Scientist: The target is a DUF2285 domain-containing protein from Acetobacteraceae: MRPAPRTAHAPRFGSIAAAEPFRSAEEAWLWTMAALIARRDGARVTAGKGEKVRPCEPDDVIKCLDRLYRQRRIDLIHARVMRVWGERGAAPDPRHASERADHAQWREAMNRLEWPLRVKGIVA

The starting binder is this nanobody, numbered sequentially: QLQLVESGGGLVQAGGSMRLSCAASRNIGFYEMGWHRQAPGKQRELVAKIGDESTDYADSVKGRFTISRDNTKNTVYLQMNSLKVEDTAVYYCAATHLFIGETYWGQGTQVTVSS

In silico complex, binder last:
Amino acid sequence: MRPAPRTAHAPRFGSIAAAEPFRSAEEAWLWTMAALIARRDGARVTAGKGEKVRPCEPDDVIKCLDRLYRQRRIDLIHARVMRVWGERGAAPDPRHASERADHAQWREAMNRLEWPLRVKGIVA
Amino acid sequence: QLQLVESGGGLVQAGGSMRLSCAASRNIGFYEMGWHRQAPGKQRELVAKIGDESTDYADSVKGRFTISRDNTKNTVYLQMNSLKVEDTAVYYCAATHLFIGETYWGQGTQVTVSS
């Protein structure tokens, strides 16, 4: 077994993984809420081994949401649904009648969040 | 960064009324707004808060105080009626971001209720 080079001047440039954008606004949002909840609870956010390096901090996603609110693209009903379900760690399920109205609001919010996140390279 | 400036405090006789205002430097739509107070020698306590769904009041002020907000003016109000000497305190405006969870505080305004 060969010891890995400490700062092998070649592996560092070639093997440093670029940050991986999220696949969707929904993935980004659920990640954001988990990170903010961990921060609020005083836990240090530690990506598990093998977790992807992301191209943003959770606050960057919130700034996009704040801008959408100022532009009247997202309203307080959207924000409430995003907070409630984000705290649960999952999107509302439209197969349940009690969640269907929330799912419609959630989907609209995710659709409106998608482009701003894509422009910033947060979403692919 | 959100800045909050309270106004409307002063001296009032017991049984009187007073309205406090809190002007925010930015849009308050994503904030839960509240009023807290601190009497001399006591801990700061919640008086009233207003979010996107409901209002909540301390038991000691229910029926006498009303919190309201005007998002178009980025302003929160506390209407205080039937004031008591025990309501004497420095009143602070607070704003907590619904997602980030950080709380911003004003510098406070003195309310003094004389008998």

Colleague: All the structures and outcomes here are computed predictions, untested by experiment.

Scientist: With F30->V in CDR1, does the binder become less sticky toward the target?

Colleague: No, it is predicted to become far stickier, and this becomes the running best. F30 lies against target L65, D66, Y69, L76 and A79, whereas valine keeps only D66 and Y69. The binder shifts: its F99 leaves target R83, but its H97 hydrogen-bonds to target D66 and its L98 meets Y69 and L76. Removing the bulky ring may let CDR3 settle in.

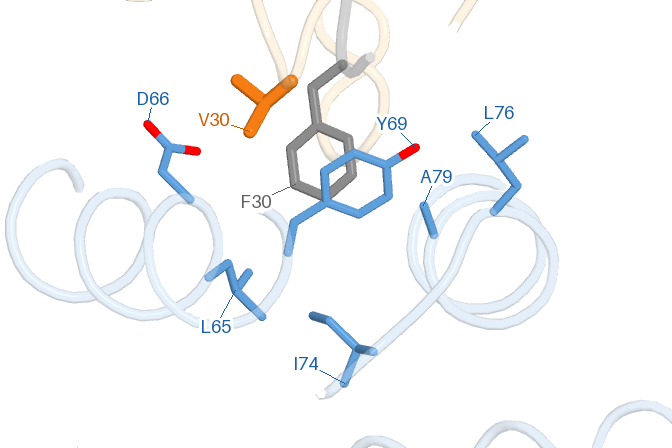
F30->V beside target L65, D66, Y69, L76 and A79, with the old side chain gray, the new one orange and target residues blue. Each close-up shows one of several predicted models, with close polar atoms joined by dashes; the description keeps to bonds found in a majority of the models.

Scientist: Is the effect of V30->L on affinity positive, negative or null?

Colleague: Strongly negative, in the prediction. Leucine touches target D66 and Y69 just as valine does, so the contacts don't explain the drop.

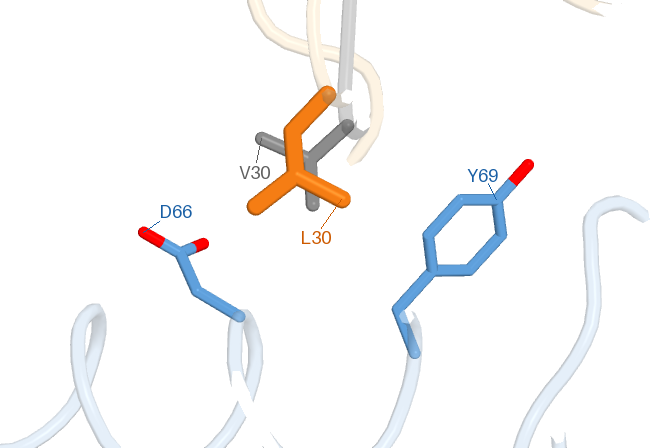
V30->L beside target D66 and Y69.

Scientist: After D52->Y in CDR2, does the binder bind more or less avidly?

Colleague: Less avidly, the prediction suggests. Aspartate forms a salt bridge with target R72, hydrogen-bonds to Y69 and touches L76. Tyrosine offers only a hydrogen bond to R72, probably a poor trade for paired opposite charges.

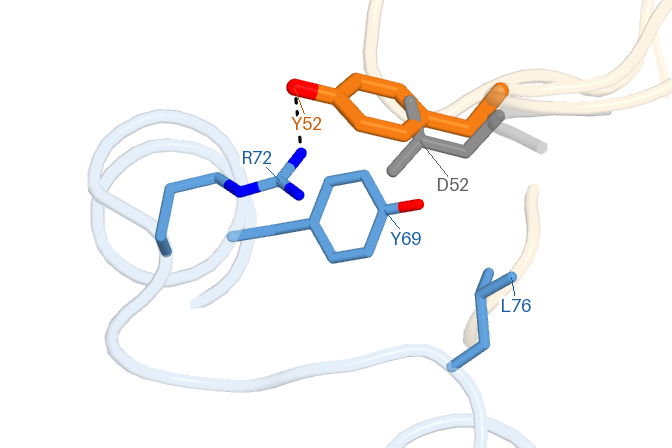
D52->Y beside target Y69, R72 and L76.

Scientist: Explain what I100->L in CDR3 does to binding.

Colleague: It greatly impairs predicted binding. Isoleucine covers target W29, M33, L36 and I62, while leucine reaches only M33 and L36. Despite gains elsewhere, binder D52 and H97 lose their hydrogen bonds to target Y69 and D66. Where the side chain branches seems to matter on this hydrophobic patch.

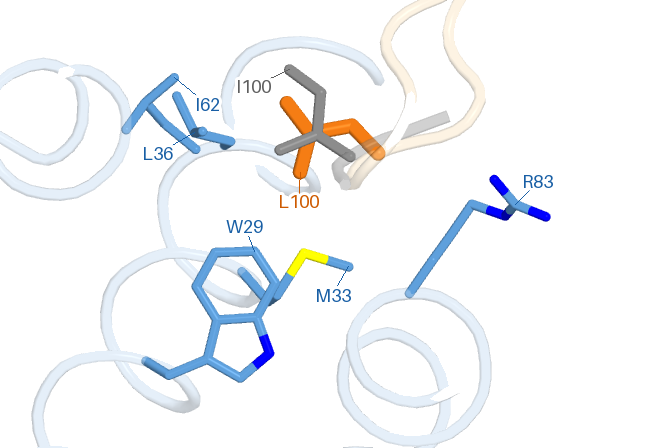
I100->L beside target W29, M33, L36 and I62.

Scientist: With N27->R and F99->L together, is the binder less sticky?

Colleague: Yes, far less, as modelled. Binder R27 brings a positive charge close to target R70, which asparagine only grazes. Binder L99 keeps target L65, Y69 and A79 but loses W29, I74 and M82. Repulsion and lost packing could both contribute.

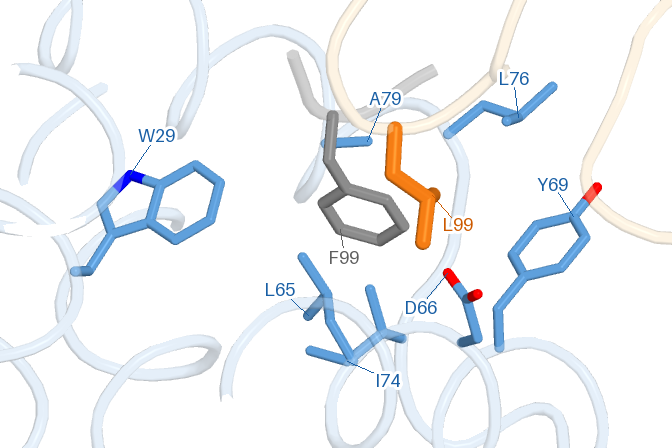
F99->L beside target W29, L65, Y69, I74 and A79.

Scientist: Is G101->L positive, negative or null for affinity?

Colleague: The computed effect is strongly negative. Glycine hardly reaches target R83; leucine rests against it, and binder L98 gains a backbone hydrogen bond to it. Those gains don't explain the loss, but the loop may need glycine's flexibility.

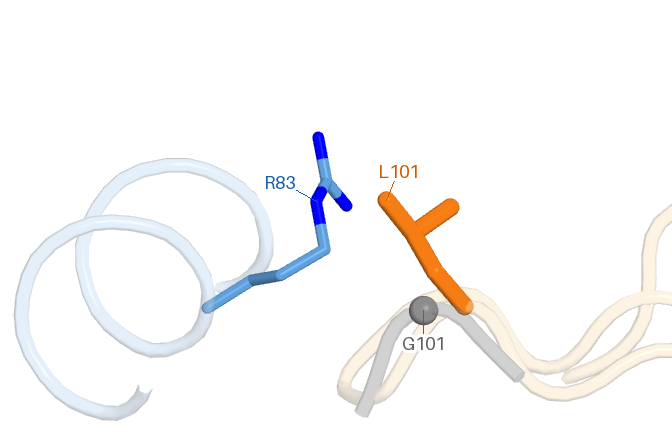
G101->L beside target R83.

Scientist: After V30->K and T96->E, is binding more or less avid?

Colleague: Far less avid, by the prediction. Binder V30 sits against target D66 and Y69, and binder T96 skims R83. The variant cannot be placed reliably, so its contacts are unknown and neither new charge can be singled out.

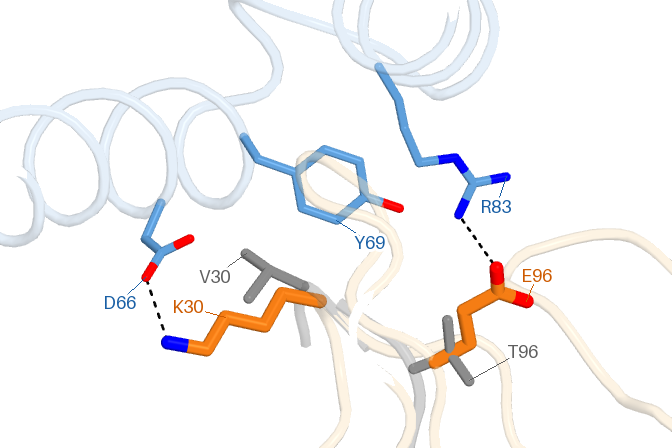
V30->K and T96->E with target D66, Y69 and R83.

Scientist: What does I100->M do to binding?

Colleague: It sharply impairs modelled binding. Methionine retains target L36 and I62 but gives up W29 and M33. A flexible, unbranched chain apparently covers this patch less well than isoleucine.

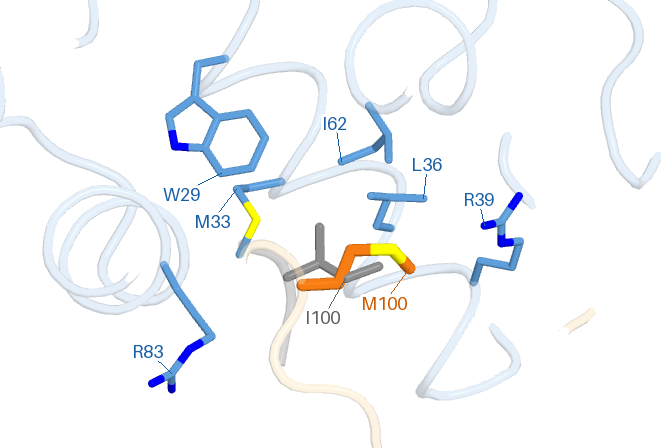
I100->M beside target W29, M33, L36 and I62.

Scientist: Does F99->Y make the binder less sticky?

Colleague: Yes, it is expected to be much less sticky. Tyrosine preserves the ring's contacts except with target M82. Its hydroxyl may be costly to bury in such nonpolar surroundings.

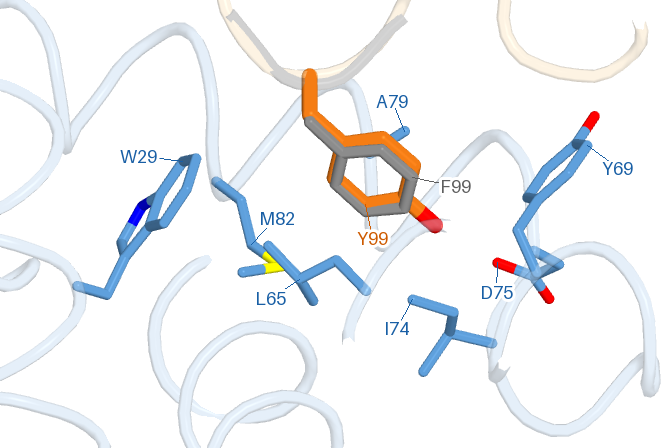
F99->Y beside target W29, L65, Y69, I74, A79 and M82.

Scientist: Is the effect of F99->W positive, negative or null?

Colleague: Strongly negative for predicted affinity. Tryptophan gains target I62 and a hydrogen bond to D66 but loses W29, while binder I100 loses target W29 and I62. The larger ring seems to displace its neighbour.

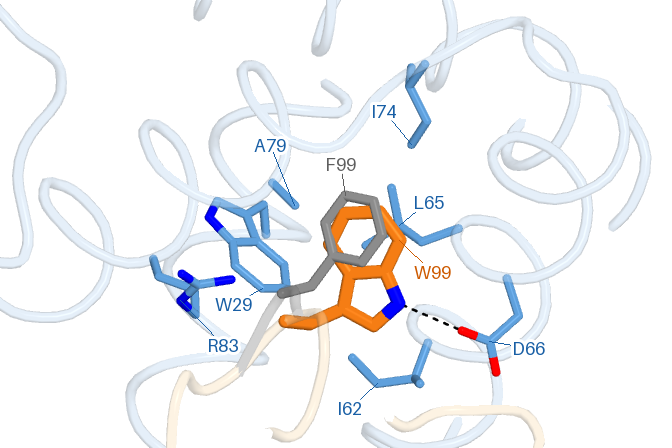
F99->W beside target W29, I62, L65 and D66.

Scientist: After V30->M, does the binder hold on more or less avidly?

Colleague: Less avidly, as computed. Methionine keeps target D66 and Y69, and binder E102 gains contact with target R40. The contacts give no clear cause, though a longer side chain may fit poorly here.

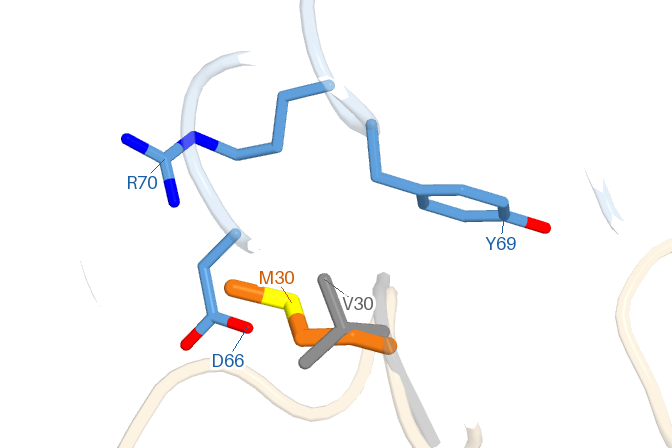
V30->M beside target D66, Y69 and R70.

Scientist: Explain how F99->D affects binding.

Colleague: It severely impairs predicted binding, and no trustworthy arrangement of the complex emerges. Aspartate presumably cannot replace a ring nestled among hydrophobic target residues such as W29, L65 and I74.

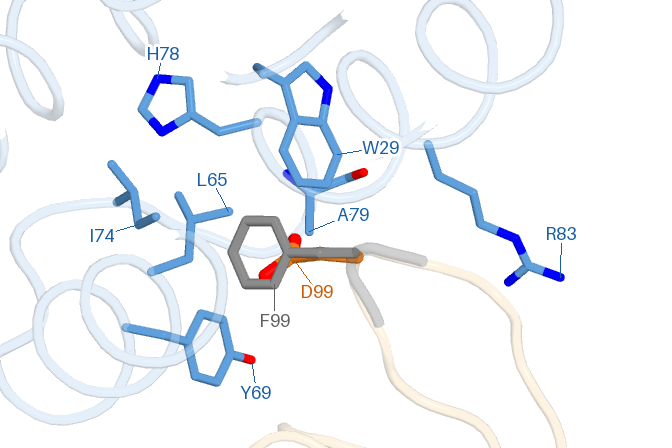
F99->D laid onto the earlier design's pose, beside target W29, L65, Y69, I74 and A79.

Scientist: With G101->M, does the binder lose stickiness?

Colleague: Yes, it is predicted to. Methionine leans on target R83, binder L98 gains a backbone hydrogen bond there, and binder N27 meets target R70. As with leucine, added contacts apparently fail to make up for losing glycine.

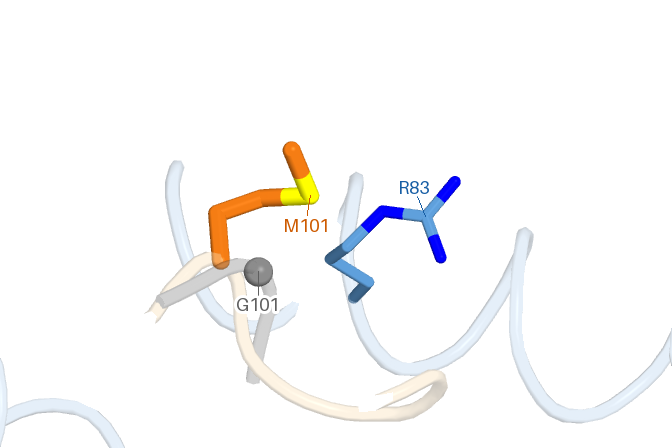
G101->M beside target R83.

Scientist: And is G101->S positive, negative or null?

Colleague: Negative for modelled affinity, despite a new hydrogen bond to target E87. That even serine falls short suggests the loop favors a backbone shape easiest for glycine.

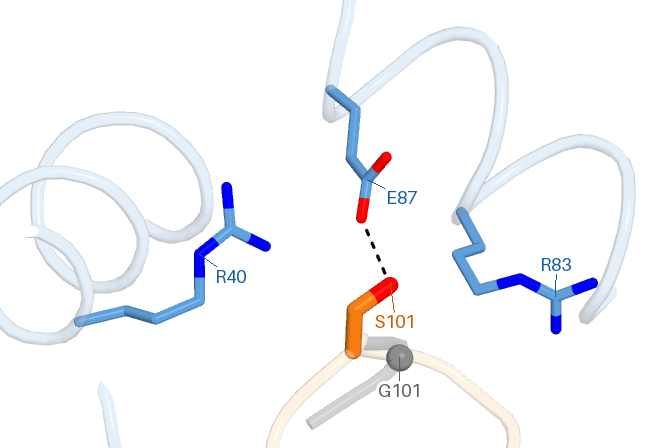
G101->S beside target R40, R83 and E87.

Scientist: After F99->L alone, is binding more or less avid?

Colleague: Less avid, in the prediction. Leucine loses target W29, I74 and M82, and binder I100 loses W29 and M33, which seems to outweigh new backbone hydrogen bonds to target R83. The drop is larger with N27->R included, suggesting that arginine carries its own cost.

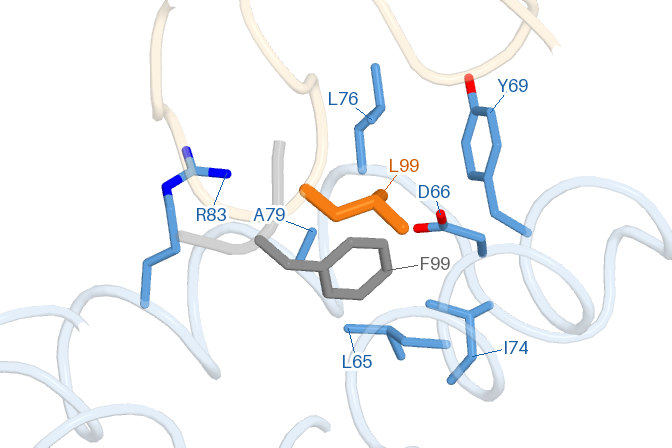
F99->L beside target L65, Y69, I74, A79 and R83.

Scientist: What do V30->L and G101->D together do to binding?

Colleague: They greatly impair computed binding. The binder shifts, with leucine trading target D66 for L65 and aspartate touching target R40. Binder D52 loses its hydrogen bond to target Y69, and binder L98 leaves Y69 and L76. V30->L is already damaging alone, so aspartate's share is unclear.

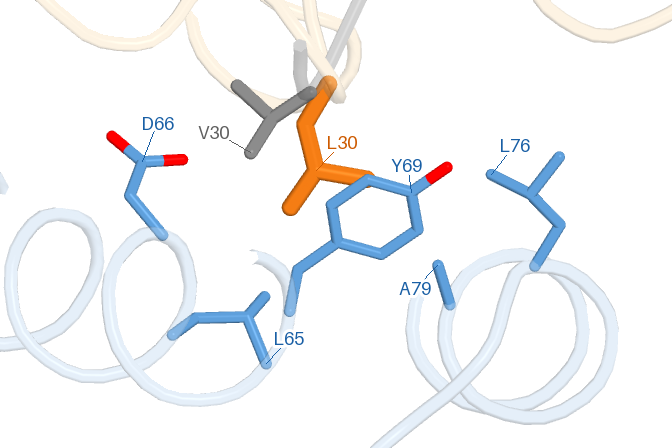
V30->L beside target L65, D66 and Y69.

Scientist: With N27->E and F99->W, does the binder become less sticky?

Colleague: Yes, far less sticky, as predicted. Glutamate, like asparagine, only brushes target R70. Tryptophan again loses target W29 and bonds to D66, while binder D52 and H97 lose their hydrogen bonds. F99->W alone could account for a large drop.

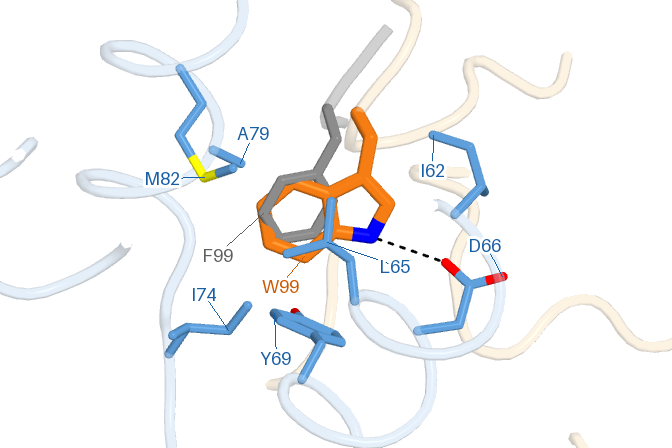
F99->W beside target I62, L65, D66 and Y69.

Scientist: Is the combined effect of G51->I and I100->T positive, negative or null?

Colleague: Positive for predicted affinity, and both substitutions join V30 in the running best. Binder G51 has no stable contact, whereas isoleucine reaches target L76. Threonine keeps target L36 and I62 but loses W29 and M33. The new hydrophobic contact may help, and threonine shares isoleucine's branching near the backbone, but neither substitution is tried alone.

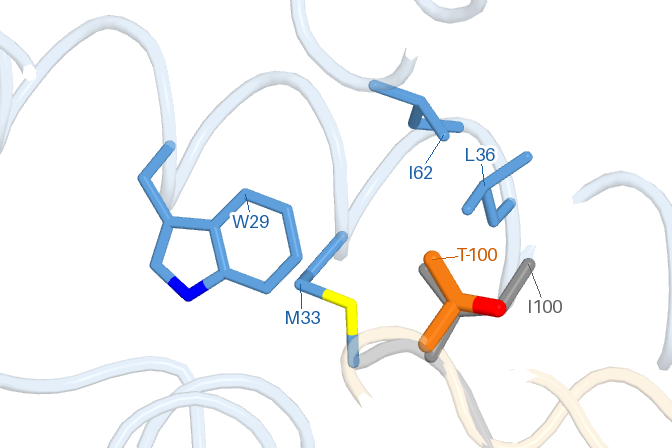
I100->T beside target W29, M33, L36 and I62.

Scientist: After V30->A on that design, does the binder bind more or less avidly?

Colleague: More avidly, the prediction suggests, so alanine is kept. It still touches target D66 and Y69, while binder R26 gains salt bridges with target D59 and D66 and contact with K63. The smaller side chain may let CDR1 approach those acidic residues.

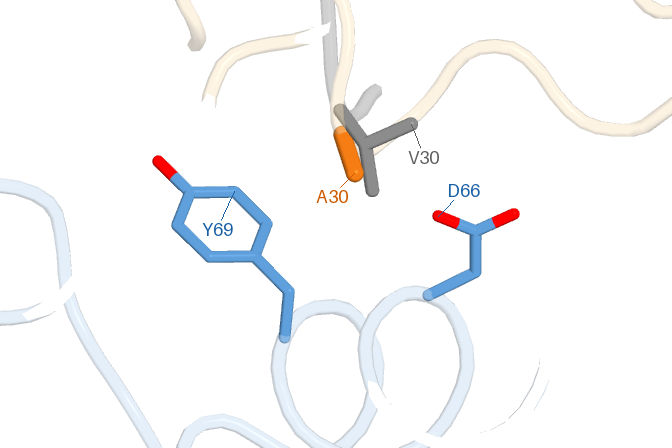
V30->A beside target D66 and Y69.

Scientist: Which design is best overall?

Colleague: The one carrying F30->A, G51->I and I100->T, which has a confidently modelled interface and is predicted to bind far better than the start: QLQLVESGGGLVQAGGSMRLSCAASRNIGAYEMGWHRQAPGKQRELVAKIIDESTDYADSVKGRFTISRDNTKNTVYLQMNSLKVEDTAVYYCAATHLFTGETYWGQGTQVTVSS

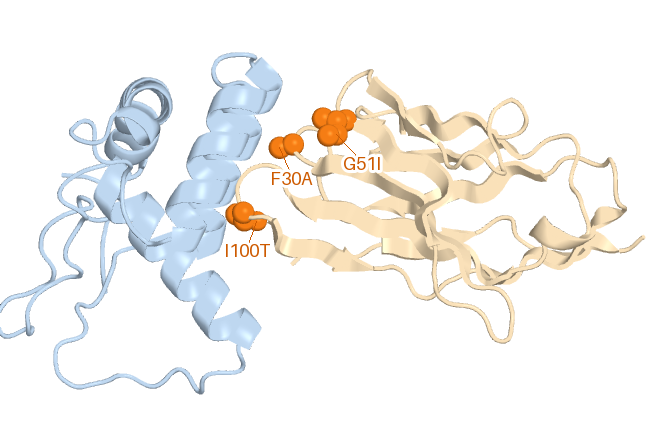
The final complex, with the target pale blue, the binder pale orange and the side chains at binder positions 30, 51 and 100 as orange spheres.

Scientist: What does this target want from a binder?

Colleague: The predictions favor hydrophobic packing against its helices, centred on binder F99 among target W29, L65, Y69, I74, A79 and M82, with binder L98 on Y69 and L76. They favor a small side chain at binder position 30, glycine at 101, and I51 paired with T100, which in the final design covers target W29, M33, L36 and I62.

Polar partners surround that core. Binder D52 and H97 hydrogen-bond to target Y69 and D66 respectively, binder R26 pairs with target D59 and D66, and binder E102 with target R40.

In the binder, the predictions argue against bulk at 30, tyrosine at 52, leucine or methionine at 100, every replacement tried for F99 or G101, and probably arginine at 27. They seem to reward fit more than extra contacts.